Q: Which surface of the target does this binder cover?

A: It covers a largely hydrophobic helical face and the neighboring strand edge of an excisionase family DNA binding protein from Micrococcaceae. All structures and binding outcomes here are computational estimates, with no measurement behind them.

Q: The target sequence is: MTTPALERATVAPNPAVEDDIQKLAQFVKRAPSTAGQQAPCLVSPTGERQEIPAEVYDMLTLIVDALSAGRGVSIVPTDAQLTTQQAADHLGISRPTLVKLLEHGDIPFTKVGRHRRVKLEDLIDYENRARQERRQALDALTAEAAADGTYFTPTTSTSTR

The starting design, an 83-residue minibinder, is: SIYMSFSSSSSSDFLIALIAALVAILAIRRRAKKKGLKFKKLRREPRVGGELLTIIYESDDGKDSESYAIFLYDDEEARRRRQ

Computed backbone of the complex, before any changes:
Amino acid sequence: MTTPALERATVAPNPAVEDDIQKLAQFVKRAPSTAGQQAPCLVSPTGERQEIPAEVYDMLTLIVDALSAGRGVSIVPTDAQLTTQQAADHLGISRPTLVKLLEHGDIPFTKVGRHRRVKLEDLIDYENRARQERRQALDALTAEAAADGTYFTPTTSTSTR
Amino acid sequence: SIYMSFSSSSSSDFLIALIAALVAILAIRRRAKKKGLKFKKLRREPRVGGELLTIIYESDDGKDSESYAIFLYDDEEARRRRQ
């Protein structure tokens, strides 16, 4: 008997189930929450109705779309403590590169015994800081161009608005 | 804590991943409601290799909050990582 539960979850493809899955995906995509206030319902074989909370339905829609397109999905609480390999996977970098970021103090970490742990929240903060630094550099270049001349996008209003 | 990562390679894998994702979302919602938190916002942000969704739950007075990350990674990013 295998120990990991994930190995037992693998199931051979079934063409009849795939057709029904595509119909479900198309139904979810076709019925967007345009009003944003009415939750869809599940109906049991006995006719009993159960509302799906609107935020659950919105997330389900996005996940169905991603899975239908062959994309992967990971769901993690932001206070989760990740291993260095999990943190590297989240950032899309190698584990040695992540370890360098930790050792340079770019991303906070803690130790549990010999192992480093990184909060997902701190990874997101790091990504946000890196993006902000790139944006600030770009804004500085744009401001320099505006000060030097009449640089003006034809379709945007001025920043005074 | 809840940590799940899936990519669909067949119709059976798709259904298993969908059910697991739904279970995780419902568990997150139950945990937030148990703490008196209400859904505040779903934020979408592009990332290298995918899209980050952040689910934010917040108390009525704004003093307490919890958030959860859902990462939707691109199929092409998975291919690049294998190279």

How do they fit together?

A: The binder's first helix lays L18, A21, L26 and I25 against a patch that includes target V56, M59, L60, I63 and V64. Its third strand pairs through backbone hydrogen bonds with the target's G72 to T78 stretch. Salt bridges include binder R29 to target E55 and binder E51 to target R71.

Q: What happens with S8D in a loop and L42F in the first strand?

A: This variant underperforms the start in silico, so neither change is kept. Binder L42 originally rests on target M59, and binder S8 grazes target L67 and G70. The variant cannot be placed reliably on the target, leaving no new contacts to interpret.

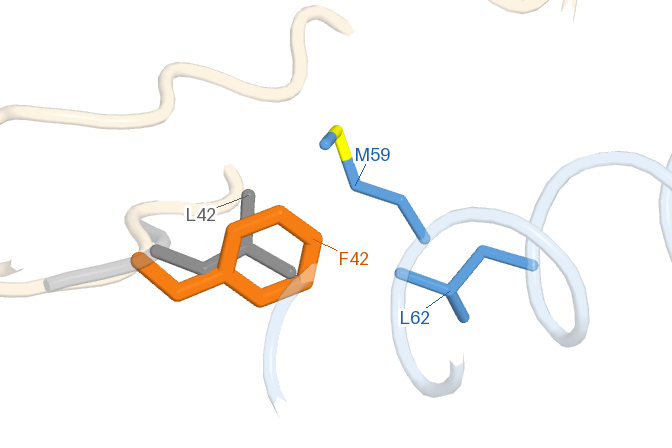
L42F is shown near target M59 and L62, with the old side chain gray, the new one orange and target residues blue. Here and below, any dashes link polar atoms that lie close in one sampled model; the text follows the consensus of the predictions, so the two can differ.

Q: And L52M, in the second strand?

A: It is predicted to be advantageous and becomes the running best. Leucine only brushes target I124, whereas methionine settles against it, plausibly because its longer, flexible side chain reaches farther. Binder I70 also gains contact with target M59.

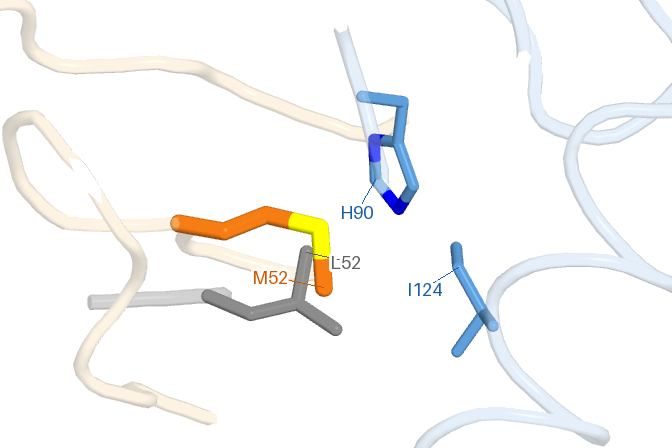
L52M is shown with target H90 and I124.

Q: What about A27E in the first helix with L42Y?

A: The pair is expected to reduce affinity and is dropped. Binder position 27 makes no lasting contact either way, while tyrosine adds target L62 to leucine's contacts with target D58 and M59. Both variants with a ring at 42 fare worse, suggesting that leucine fits better, though neither isolates that change.

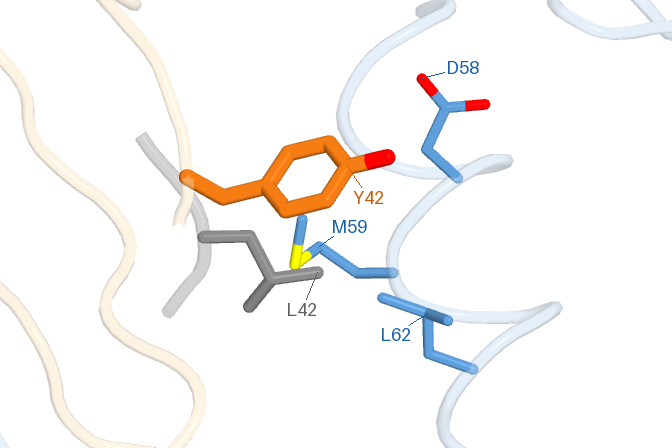
L42Y is shown with target D58, M59 and L62.

Q: How does Y73K, in the third strand, fare?

A: It is predicted to be tolerated, with no gain, so the running best stands. Lysine gives up the ring's packing against target G72 and S74 but keeps the backbone hydrogen bond to G72. Strand pairing may matter more here than the side chain.

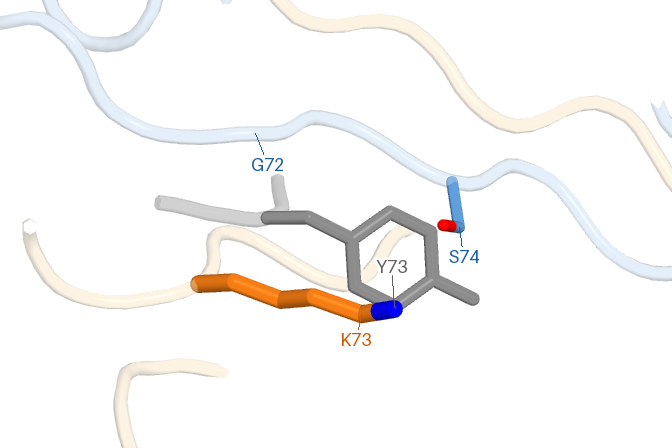
Y73K is shown with target G72 and S74.

Q: Suppose the loops take M4F and D74E?

A: Affinity is expected to stay about level, and neither is carried forward. Phenylalanine preserves the backbone bond to target I75 but loses methionine's contact with target L6. Either acid at binder position 74 only skims target R71.

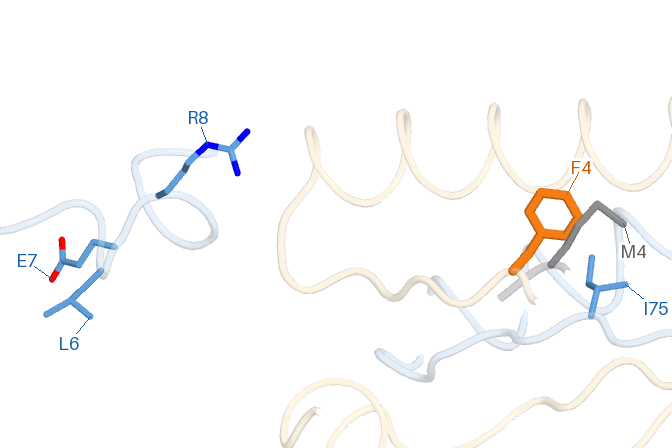
M4F is shown with target L6, E7, R8 and I75.

Q: What comes of D13S in a loop and I25L in the first helix?

A: This variant outperforms the running best in silico and replaces it. Leucine retains contact with target V56, M59 and I63 and adds L60, so its different branching may suit this hydrophobic face. Serine loses aspartate's faint touch on target V11. Either change could be responsible.

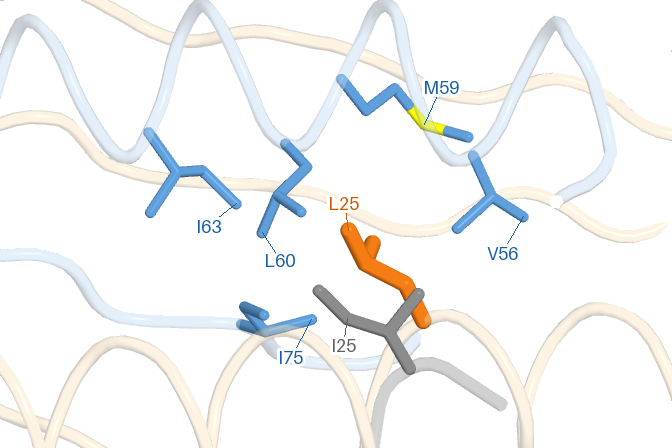
I25L is shown with target V56, M59, L60, I63 and I75.

Q: And F6I, in the opening loop?

A: The prediction is essentially unchanged, so phenylalanine stays. Both residues form a backbone hydrogen bond with target V73, an interaction that needs no aromatic ring.

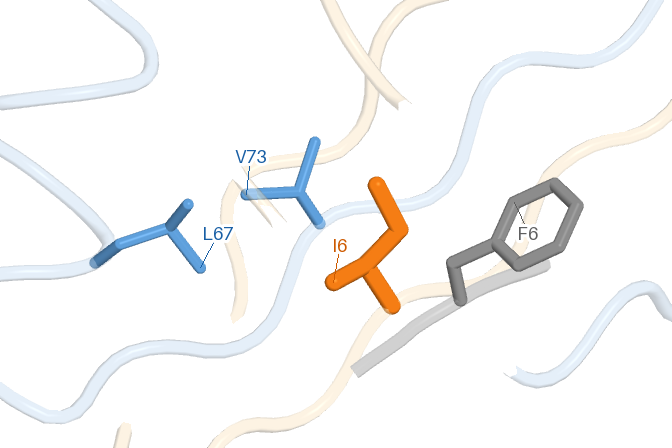
F6I is shown with target L67 and V73.

Q: What does E51Q do in the second strand?

A: It is predicted to be damaging and is set aside. Glutamate forms a salt bridge with target R71, which glutamine scarcely contacts. The two side chains are similar in size and this is the only change, so the lost negative charge is the likely cause.

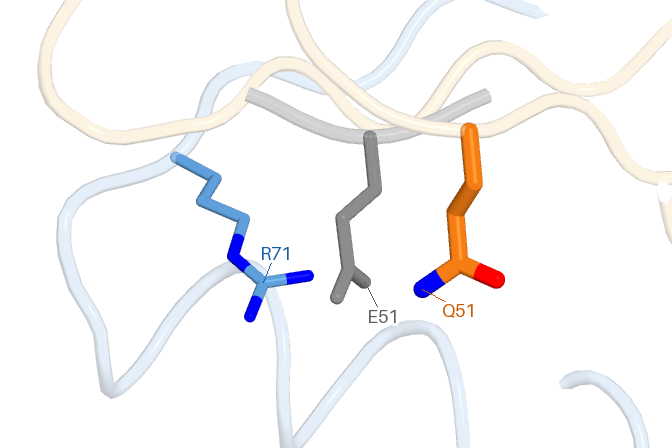
E51Q is shown with target R71.

Q: How about M4G in the loop, F14K in the first helix and T54I in the second strand?

A: Together they are expected to enhance affinity, and all three enter the running best. Glycine loses the backbone bond to target I75. Lysine keeps only target L67 from phenylalanine's patch of I21, A25, V64 and L67, while isoleucine newly grazes target I124. Elsewhere, binder L25 gains target I75 and binder F71 gains target V76. With so much lost as well, the contacts do not readily explain the improvement.

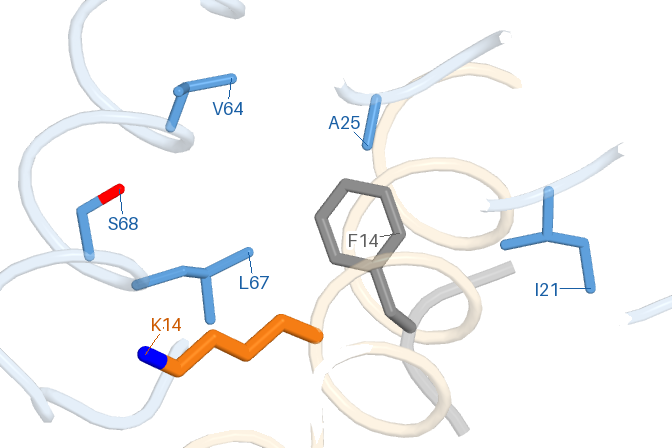
F14K is shown with target I21, A25, V64, L67 and S68.

Q: What about R47M, in the loop between the first two strands?

A: It outperforms the running best in silico and is carried forward. Arginine makes a salt bridge with target E127 and a hydrogen bond to the backbone of target H90; methionine merely brushes H90. However, the binder repositions, bringing its P46 against target R131 and its V48 against target L91. Removing a positive charge that lies near target R131 in the starting design may let this loop settle closer.

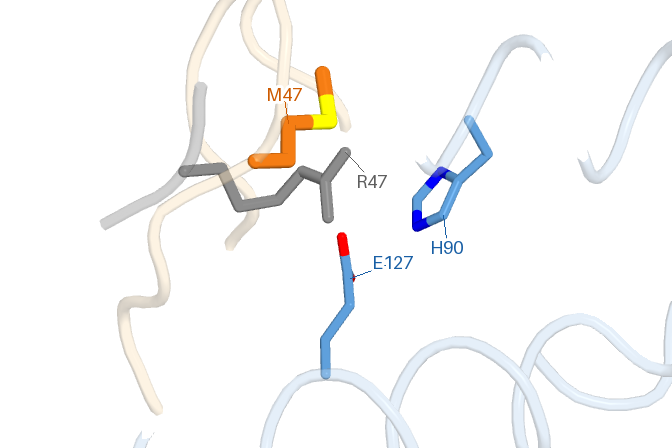
R47M is shown with target H90 and E127.

Q: And the loop change S8A?

A: It is predicted to be tolerated but brings no advantage, so serine remains. Although the binder's modelled placement moves, neither side chain holds a steady contact with the target.

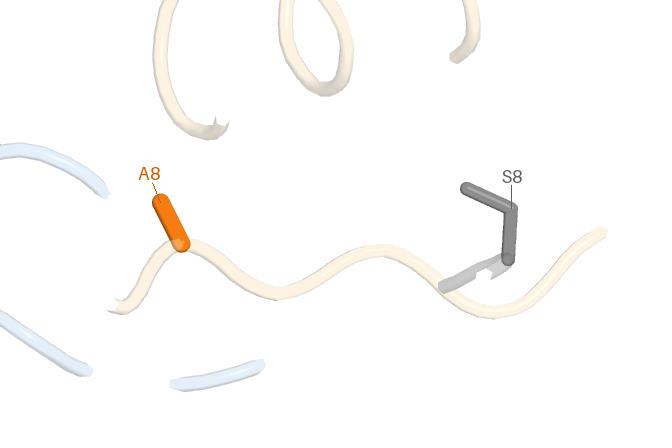
S8A is shown with the old binder laid onto the new pose and no target residue near enough to draw.

Q: What follows from L18V in the first helix with S67P and I70V in the third strand?

A: Affinity is expected to fall sharply, and the variant is discarded. Binder L18 spans target A25, L60, V64 and L67, but the shorter valine reaches only V64. Proline lacks serine's hydroxyl and backbone NH, and loses much of the hydrogen bonding to target T78. Binder V70 still meets target I63 and I75. The binder also shifts, losing its loop contacts with target L91 and R131. L18V and S67P look the likelier culprits, though neither is isolated.

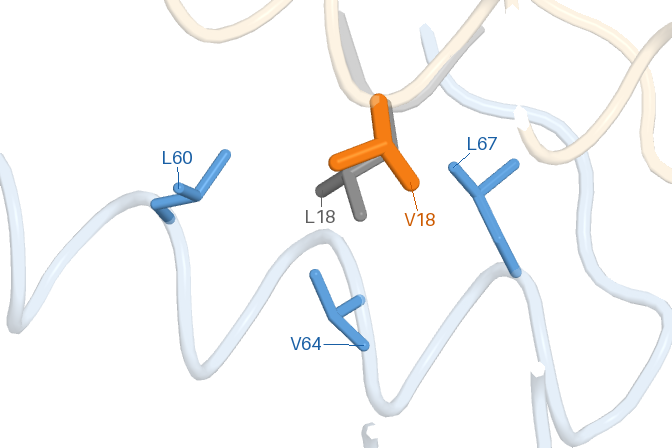
L18V is shown with target L60, V64 and L67, with the old binder laid onto the new pose.

Q: How do S5V in the loop and A27L in the first helix fare?

A: They come out about even in silico and are not adopted. Valine sits more firmly against target S74 than serine does, with no evident benefit, and binder position 27 still makes no lasting contact.

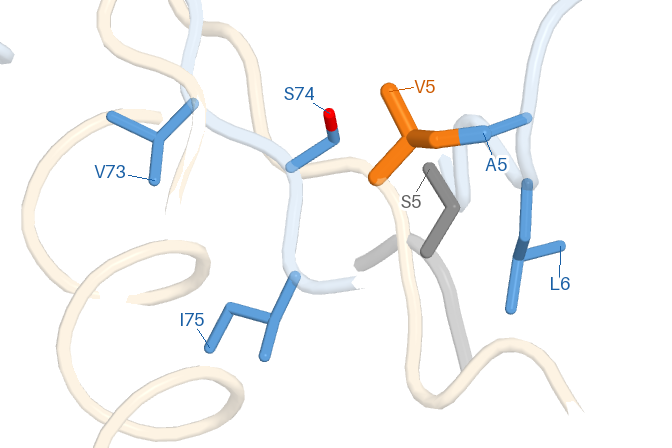
S5V is shown with target A5, L6, V73, S74 and I75.

Q: What about A69Y and F71I in the third strand, plus R79E in the second helix?

A: This combination is predicted to be severely damaging, so the running best stands. Both strand positions keep their backbone bonds, and tyrosine adds contacts with target T78, L120 and I124. Isoleucine, however, loses phenylalanine's packing against target V76, H90 and L120, and the binder shifts. Binder position 79 stays out of steady contact. Losing the ring at 71, crowding at 69, or both could account for the result.

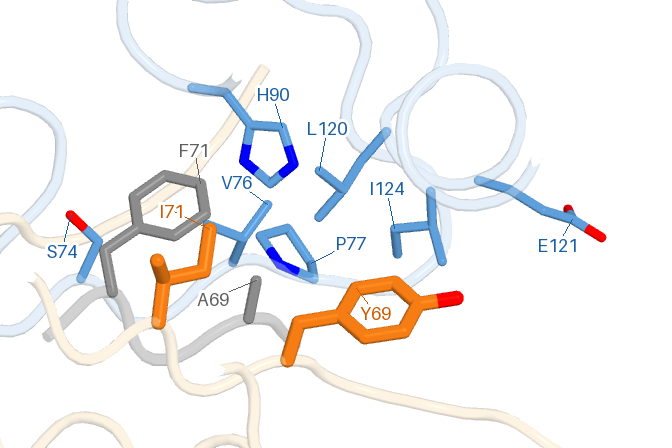
A69Y and F71I are shown with target residues including V76, H90, L120 and I124.

Q: And S12Q in a loop with I55M in the second strand?

A: Little change in affinity is expected, and neither is kept. Glutamine loses serine's light touch on target V11 and A12. Methionine covers target M59 as isoleucine does, suggesting that either hydrophobic shape serves.

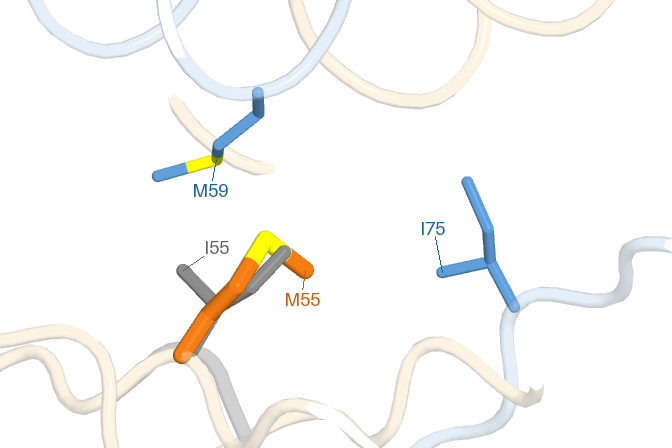
I55M is shown with target M59 and I75.

Q: What if the first helix takes L15F and R29K?

A: The pair is predicted to be tolerated, without displacing the running best. Binder position 15 trades target Q22 for I21. Lysine preserves arginine's contact with target P53 and its salt bridge to target E55, so either positive side chain seems adequate.

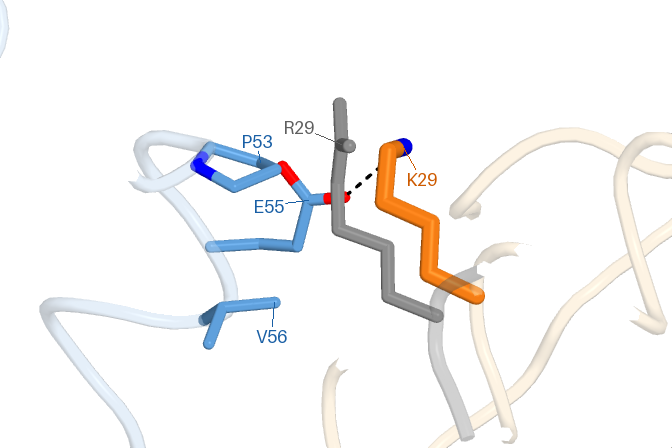
R29K is shown with target P53, E55 and V56.

Q: How does L53E in the second strand compare?

A: It roughly matches the running best in silico, and leucine is retained. Glutamate still lies against target L62, perhaps using its methylene groups while its charge stays exposed to water.

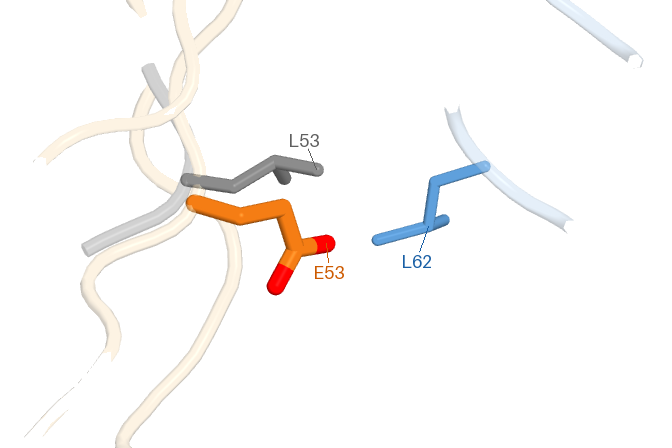
L53E is shown with target L62.

Q: What happens with I16T and L26A in the first helix and Y73H in the third strand?

A: The variant underperforms by a wide margin in silico and is dropped. Alanine loses leucine's contact with target V56, and neighboring binder L25 loses it too. Histidine keeps hydrogen bonds to target G72 and S74 but loses tyrosine's contacts with target R71 and V73. Binder position 16 has no steady partner either way. Since Y73K is tolerated in an earlier background, uncovering target V56 is a plausible cause, though unproven.

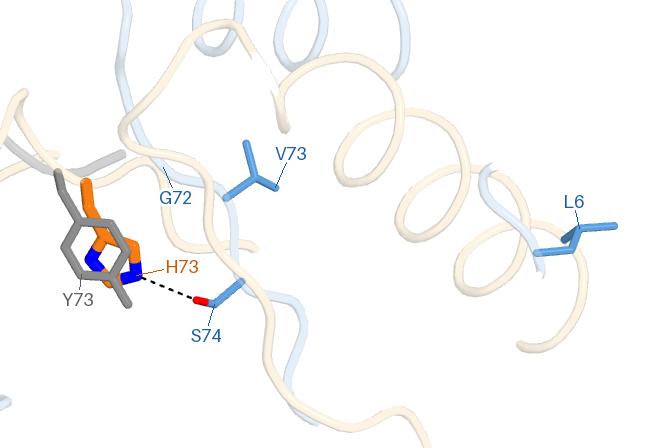
Y73H is shown with target L6, G72, V73 and S74.

Q: Which design is best overall?

A: The one carrying L52M, D13S, I25L, M4G, F14K, T54I and R47M. It far outperforms the start in silico, and its interface is predicted with confidence.

Its sequence is: SIYGSFSSSSSSSKLIALIAALVALLAIRRRAKKKGLKFKKLRREPMVGGEMLIIIYESDDGKDSESYAIFLYDDEEARRRRQ

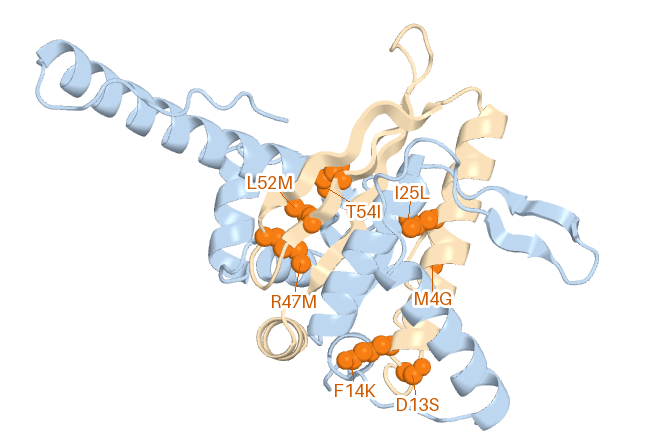
The final complex is shown with the target pale blue, the binder pale orange and side chains that differ from the start as orange spheres.

Q: What does this target want from a binder?

A: The predictions favor a hydrophobic helix beside a paired strand. Binder leucines 18, 22, 25 and 26 cover the face formed by target V56, M59, L60, V64 and L67. Binder S67, A69, F71 and Y73 pair with the backbone from target T78 to G72, and the F71 ring reaches target V76, H90 and L120.

Single changes give the clearest preferences: a negative charge at binder position 51 for target R71, methionine at 52 for target I124, and methionine over arginine at 47, whose loop lies against target L91 and R131. There appears to be room for either positive residue at binder position 29, isoleucine or methionine at 55, and even glutamate at 53.

The predictions argue against neutralizing binder E51. Less certainly, because these changes come in combinations, they also disfavor shortening binder L18 or L26, putting proline at 67, placing a ring at 42, or enlarging A69 while removing the ring at 71.